Client: Which surface of my target, a MerR family transcriptional regulator from Actinomycetes, does this nanobody cover?

Target: MRIGELSRRTGASPRSLRHYEDQGLISSRRTPGGHREYGEETLERVDRVRGLLGAGLNLATIRDLLPCLYARERGEPAPDLLDHLCAERERVTRSIHELEHMREALDSVIHRSADVGGTLVGGSRVEAAATLADK

Starting nanobody: EVQLVESGGGVVQPGGSLRLSCAASGSSFSNAALAWYRQAPGKQRELVALIYPSGRTYSADSVKGRFTISRVNAKDTVYLQMNSLRPEDTALYYCYMVRLDPPGAETYWGQGTLVTVSS

The two are predicted to dock like this:
């Protein structure tokens, strides 16, 4: 099949598919007309790559792990990938912490802006101060 | 036909060094994961070191700091530099390759090269 059909059937853009081929994750052959063609087996491979990307793995990690993953699934001897997967999980955990810090920072900005802009909720600064003192 | 041929085994004294080599014929090492396994008499085959397509490496705890795996893709060759050898490193050492091959991956083993560490 041509890259357009592969793109339609997998949901991957042609740009992504060319990038996967550049990384050696899929392969094509040339027709007599000089066009790239992909075999039916490429559908499973692209779906596999996209599934792993969806799980948070980057393409470089997928390229490293994929040969061993296929071998293990067939029951063939293959290295245990646990250390590599644990390292990737730690990377995801650090990204979560960075996002949490960004959310906390934004919450502080929101709170500060609400204090400054809402200094006169219900009127004046004196009214707001009186409310706090009234309790 | 894909063949992996190991070389560089031999007899060394404790504390000595050896460098194992494994060359491929009939296949490229590009986009392959490569490893060294070893098997001592009466024991199961165990992973010693692994090098990924990216060049990222793993070594078993028993050899960390002493053994280094490396690859030269242009020569289709993987190496194991073995330093500070101990009698317990005595084993038959196997080259291993796994590469993507439609519909999945193909695995290959060498015949092994013997390393003997004795005084």

Consultant: CDR3 lies across a hydrophobic, largely helical patch edged with charged residues, while CDR2 and the framework reach around a neighbouring proline-rich loop. All structures and binding effects here are computed predictions, not experimental findings. Numbering runs sequentially along each chain, substitutions are always in the binder, and "the parent" means the best design so far.

Client: What do V to I at position 98 and E to D at position 106 do to affinity?

Consultant: They leave predicted affinity about the same, so neither is kept. In CDR3, I98 extends valine's contact with target P67 to C68 and A71, and D106 forms a salt bridge with target R74. Packing lost elsewhere may offset these gains.

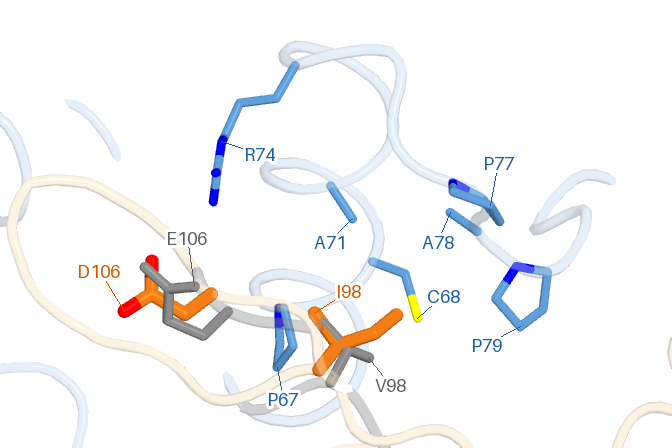
V to I at 98 and E to D at 106 near target P67, C68, A71 and R74, with old side chains gray, new ones orange and target residues blue. In every panel, a dashed line is a polar contact in that particular model; the text follows the consensus of the predictions, so the two can differ.

Client: Any binding penalty from V to I at position 98 with P to V at position 103?

Consultant: None; the prediction is a bonus, and this becomes the parent. I98 again reaches target C68 and A71, while V103 rests against target E41, which proline only grazed. Binder D101 also gains a backbone hydrogen bond to target R45. Neither substitution can be credited alone.

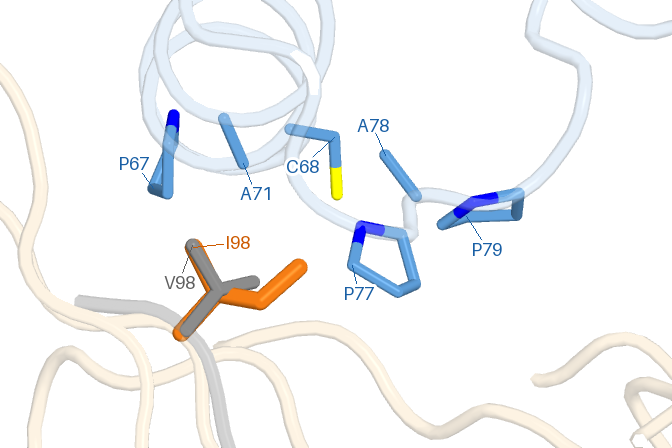
V to I at 98 beside target P67, C68 and A71.

Client: Does L to F at position 100 retain, exceed or fall short of the parent's binding?

Consultant: It is predicted to fall short. This CDR3 leucine sits among target L25, L66, P67 and Y70. Phenylalanine keeps those contacts and adds target R45, so the contacts don't explain the loss; perhaps the rigid ring fits less comfortably.

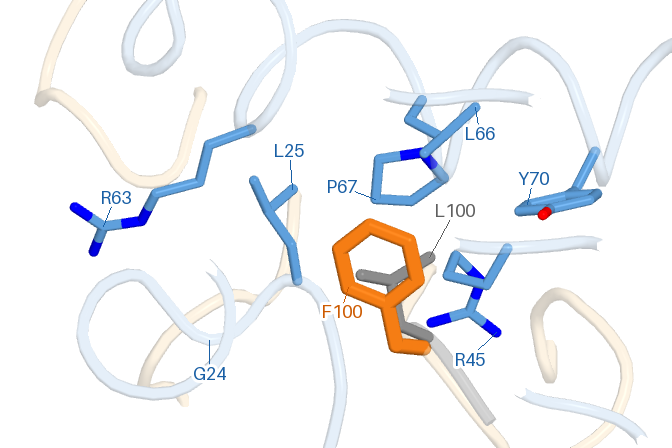
L to F at 100 among target L25, R45, L66, P67 and Y70.

Client: If I introduce G to K at position 104 and T to M at position 107, what happens?

Consultant: Predicted binding decreases. M107 adds target A71 and R74 to threonine's contact with target E76, but K104 loses glycine's backbone hydrogen bond to target R45. A positive charge near target R45 and R74 may also hurt, though this round can't separate the two CDR3 changes.

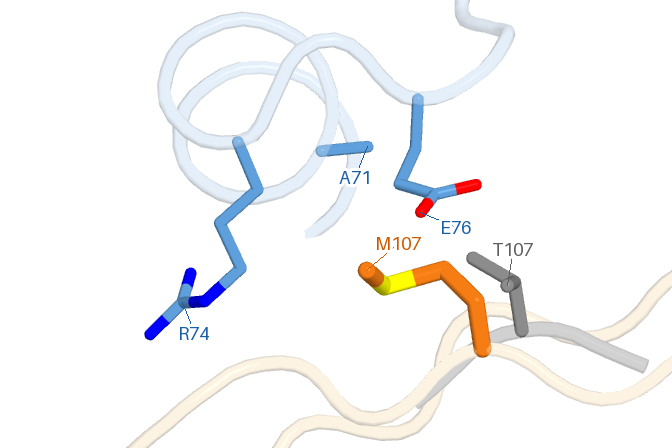
T to M at 107 beside target A71, R74 and E76.

Client: If the parent acquires S to D at position 28, which way would binding move?

Consultant: Probably nowhere; the prediction stays flat, and the parent stands. Neither residue at this CDR1 position makes lasting contact with the target.

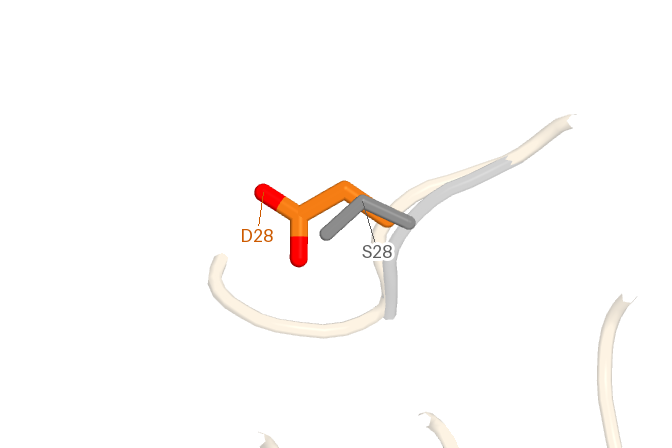
S to D at 28, with no target residue close enough to draw.

Client: What does V to Y at position 103 do to affinity?

Consultant: Computed affinity barely moves, so valine stays. Both side chains lean on target E41, and the larger ring finds no additional partner.

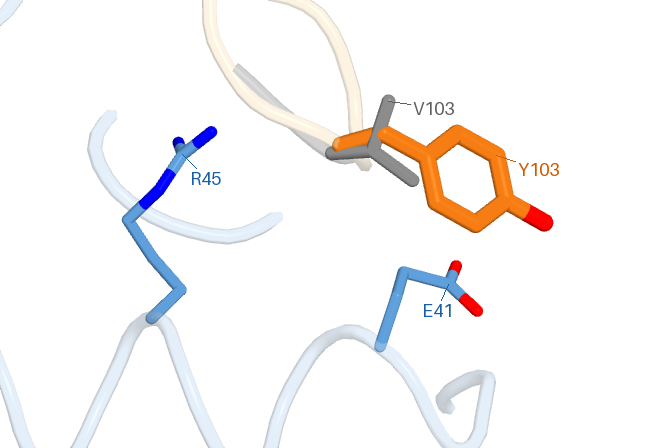
V to Y at 103 near target E41 and R45.

Client: Any penalty from N to D at position 31 with S to D at position 54?

Consultant: Yes, a large predicted penalty. The variant has no reliable modelled placement, so any explanation rests on the parent. There, CDR2's S54 hydrogen-bonds to target D64 through both backbone and side chain, while CDR1's N31 only brushes the surface. An aspartate facing target D64 would plausibly be repelled, but either substitution could contribute.

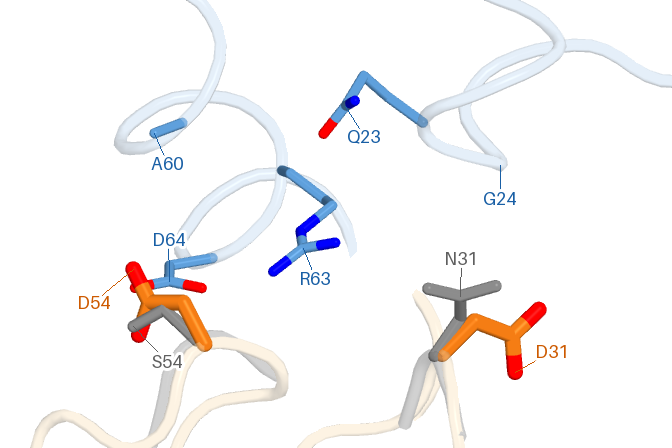
N to D at 31 and S to D at 54, laid onto the parent's pose near target Q23, G24, R63 and D64.

Client: Does Y to I at position 58 retain, exceed or fall short of the parent's binding?

Consultant: It retains it in the prediction and isn't adopted. The parent's CDR2 tyrosine has no stable partner; isoleucine reaches target P79 without evident benefit.

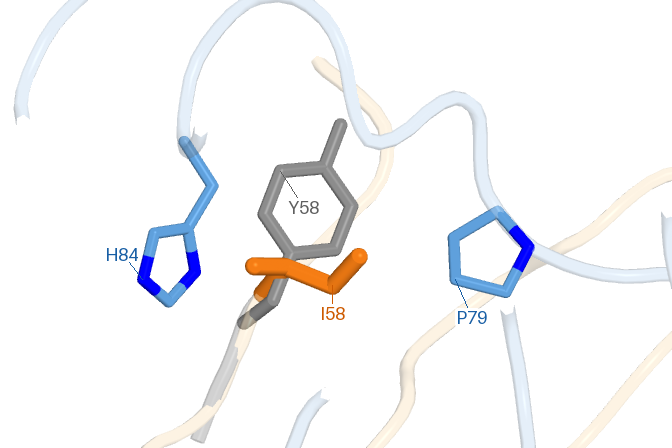
Y to I at 58 near target P79 and H84.

Client: Suppose I introduce D to E at position 101. What happens to binding?

Consultant: Modelled binding stays put, as does the parent. Both CDR3 residues bond to target R45 through their backbone, which may explain why side-chain length matters little.

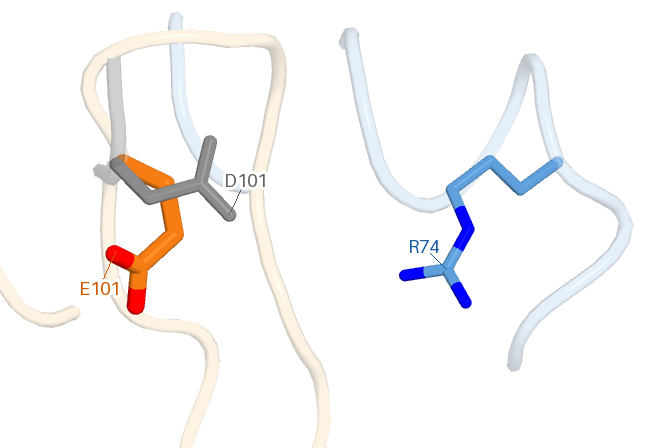
D to E at 101 with target R74.

Client: Which direction would binding move with G to I at position 104?

Consultant: Downward, the prediction says. Isoleucine touches target R74 but loses the backbone hydrogen bond to target R45, as lysine does. Glycine may permit a loop shape that larger residues disfavor.

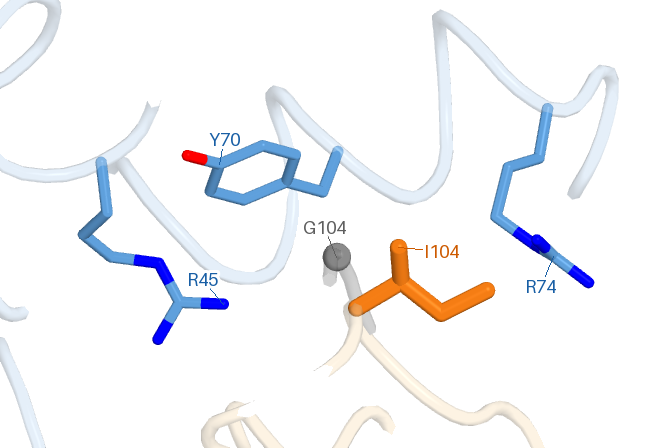
G to I at 104 near target R45, Y70 and R74.

Client: What do Y to G at position 96 and T to R at position 107 do to affinity?

Consultant: They sharply reduce predicted affinity. Removing this CDR3 tyrosine removes its packing against target P77 and its hydrogen bond to that residue's backbone. R107 bonds there instead, but binder W109 also loses target P77. The ring may support this whole corner, though its effect isn't isolated.

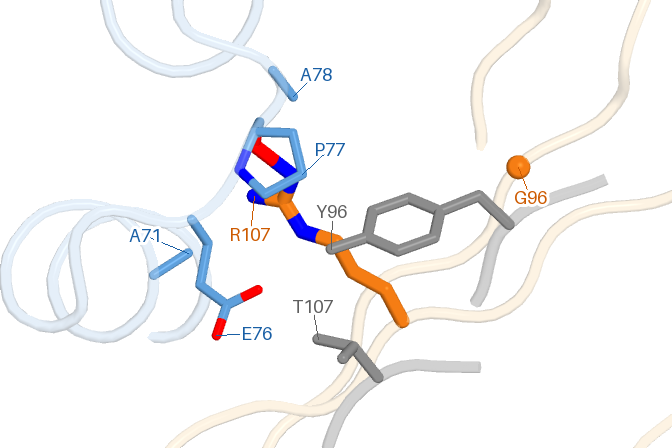
Y to G at 96 and T to R at 107 near target E76 and P77.

Client: Any penalty from Y to K at position 52 with I to L at position 98?

Consultant: Yes, a heavy one is predicted. In CDR2, K52 still meets target D64, but trades tyrosine's packing against target H84 for a bond to its backbone and contact with target L85. L98 loses target C68, and the binder's hold on target P77 and P79 is disrupted. Either change in shape could be responsible.

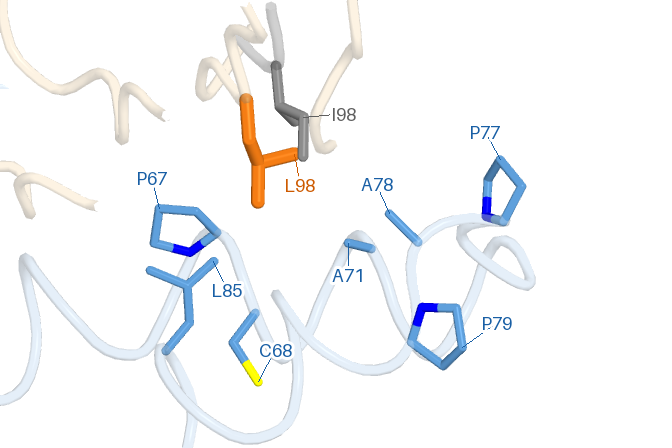
I to L at 98 near target P67, C68 and A71.

Client: With L to T at position 100 and P to L at position 102, does binding match, exceed or fall short of the parent's?

Consultant: It falls far short in the prediction. The smaller, polar T100 loses target L25 and Y70, while L102 meets target S27 and R29 instead of E41. An underfilled hydrophobic patch is a plausible cause, as is losing proline's restraint on the loop.

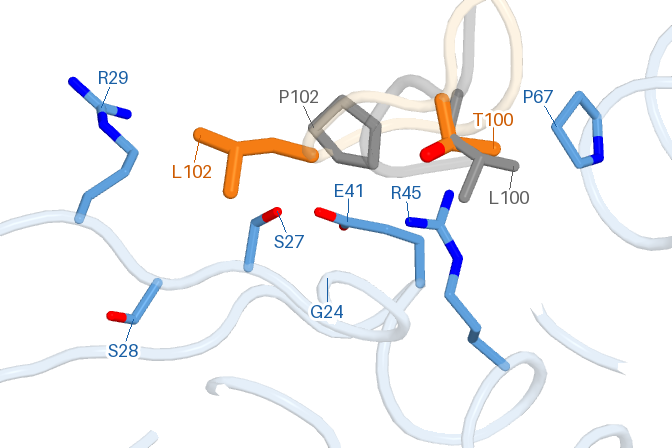
L to T at 100 and P to L at 102 near target S27, R29, E41 and P67.

Client: What happens if I introduce P to L at position 53 and G to L at position 104?

Consultant: Binding is expected to decrease. In CDR2, L53 keeps target R63 and swaps packing against target D64 for a backbone hydrogen bond. L104 touches target R74 but loses the bond to target R45. Although binder V103 picks up such a bond, the result resembles the other glycine replacements; position 53's share is unknown.

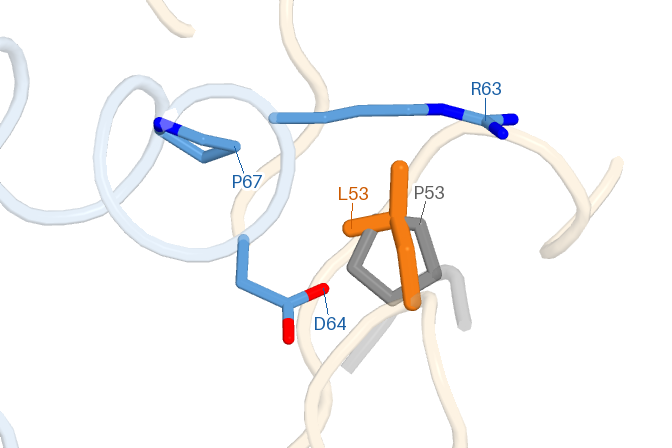
P to L at 53 near target R63, D64 and P67.

Client: If the parent acquires T to D at position 107, where would binding go?

Consultant: Most likely downward, by the prediction. Aspartate leaves target E76 for a salt bridge with target R74, while binder Y96 loses target P77 and binder I98 loses target C68. The new charge pair seems not to repay that disturbance.

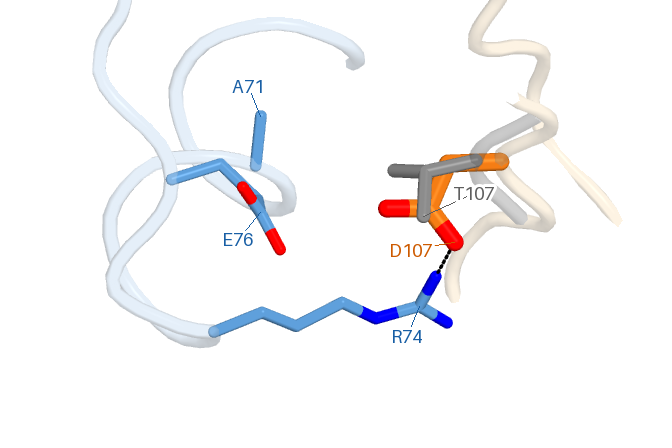
T to D at 107 beside target A71, R74 and E76.

Client: What does P to G at position 53 do to affinity?

Consultant: It leaves modelled affinity about level, and proline stays. Glycine gives up packing against target R63 and only skims target D64, suggesting those proline contacts contribute little.

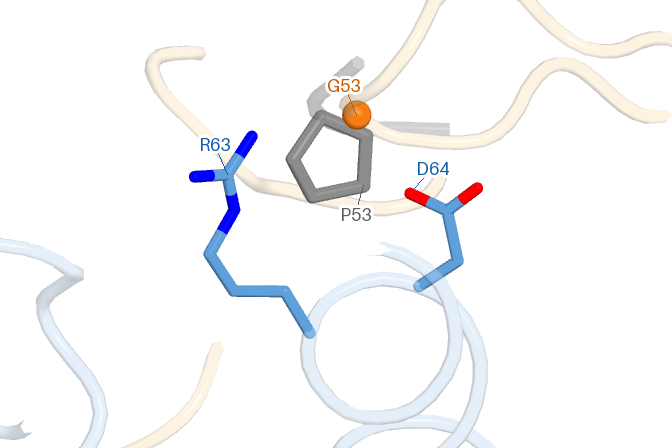
P to G at 53 beside target R63 and D64.

Client: Any binding penalty from Y to H at position 58?

Consultant: None; it's a predicted bonus, and the substitution is kept. Histidine settles against target D80, where tyrosine had no steady contact, and binder Y52 gains a hydrogen bond to the same aspartate. A smaller, polar ring may suit this acidic spot better than tyrosine or isoleucine does.

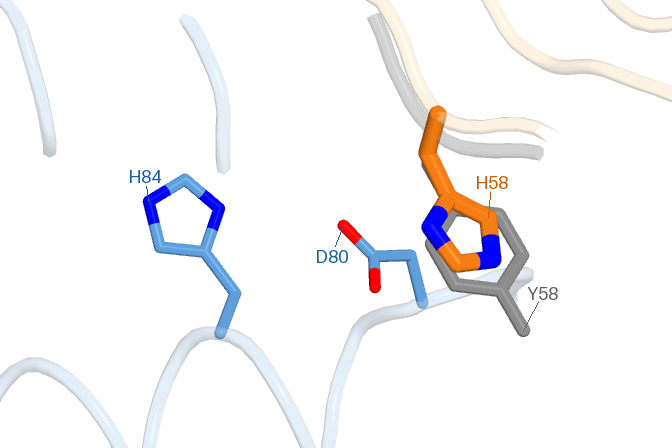
Y to H at 58 beside target D80 and H84.

Client: Which design comes out best overall?

Consultant: The one carrying V to I at position 98, P to V at position 103 and Y to H at position 58. Its predicted binding is far better than the starting nanobody's.

Final sequence: EVQLVESGGGVVQPGGSLRLSCAASGSSFSNAALAWYRQAPGKQRELVALIYPSGRTHSADSVKGRFTISRVNAKDTVYLQMNSLRPEDTALYYCYMIRLDPVGAETYWGQGTLVTVSS

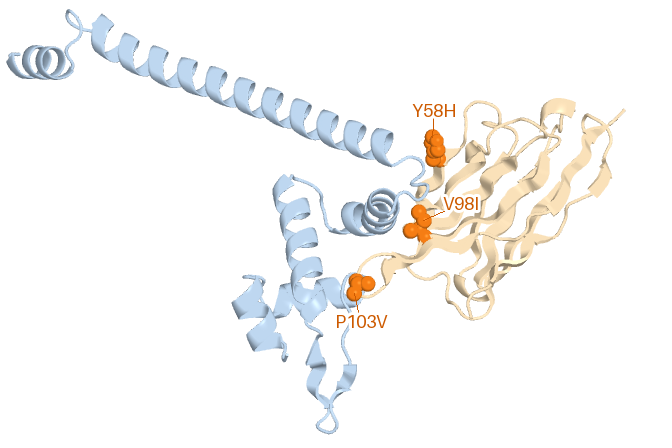
The whole final complex, target pale blue and binder pale orange, with the substituted H58, I98 and V103 as orange spheres.

Client: So what does this target want from a binder?

Consultant: The predictions favor an aliphatic CDR3 core, with I98 against target P67, C68 and A71, and L100 among target L25, L66, P67 and Y70. Around it, they favor glycine at 104 for its backbone bond to target R45, tyrosine at 96 against target P77, threonine at 107 beside target E76, and valine or tyrosine at 103 against target E41. In CDR2, they favor polar residues without negative charge, Y52, S54 and H58, facing target D64, D80 and H84.

Binder positions 28, 53 and 101 tolerate the single substitutions tried. The predictions argue against bulk at 104, phenylalanine at 100 and aspartate at 107. Less certainly, because the evidence comes from paired substitutions, they also disfavor shrinking L100, removing the rings at 52 or 96, and placing an acid opposite target D64.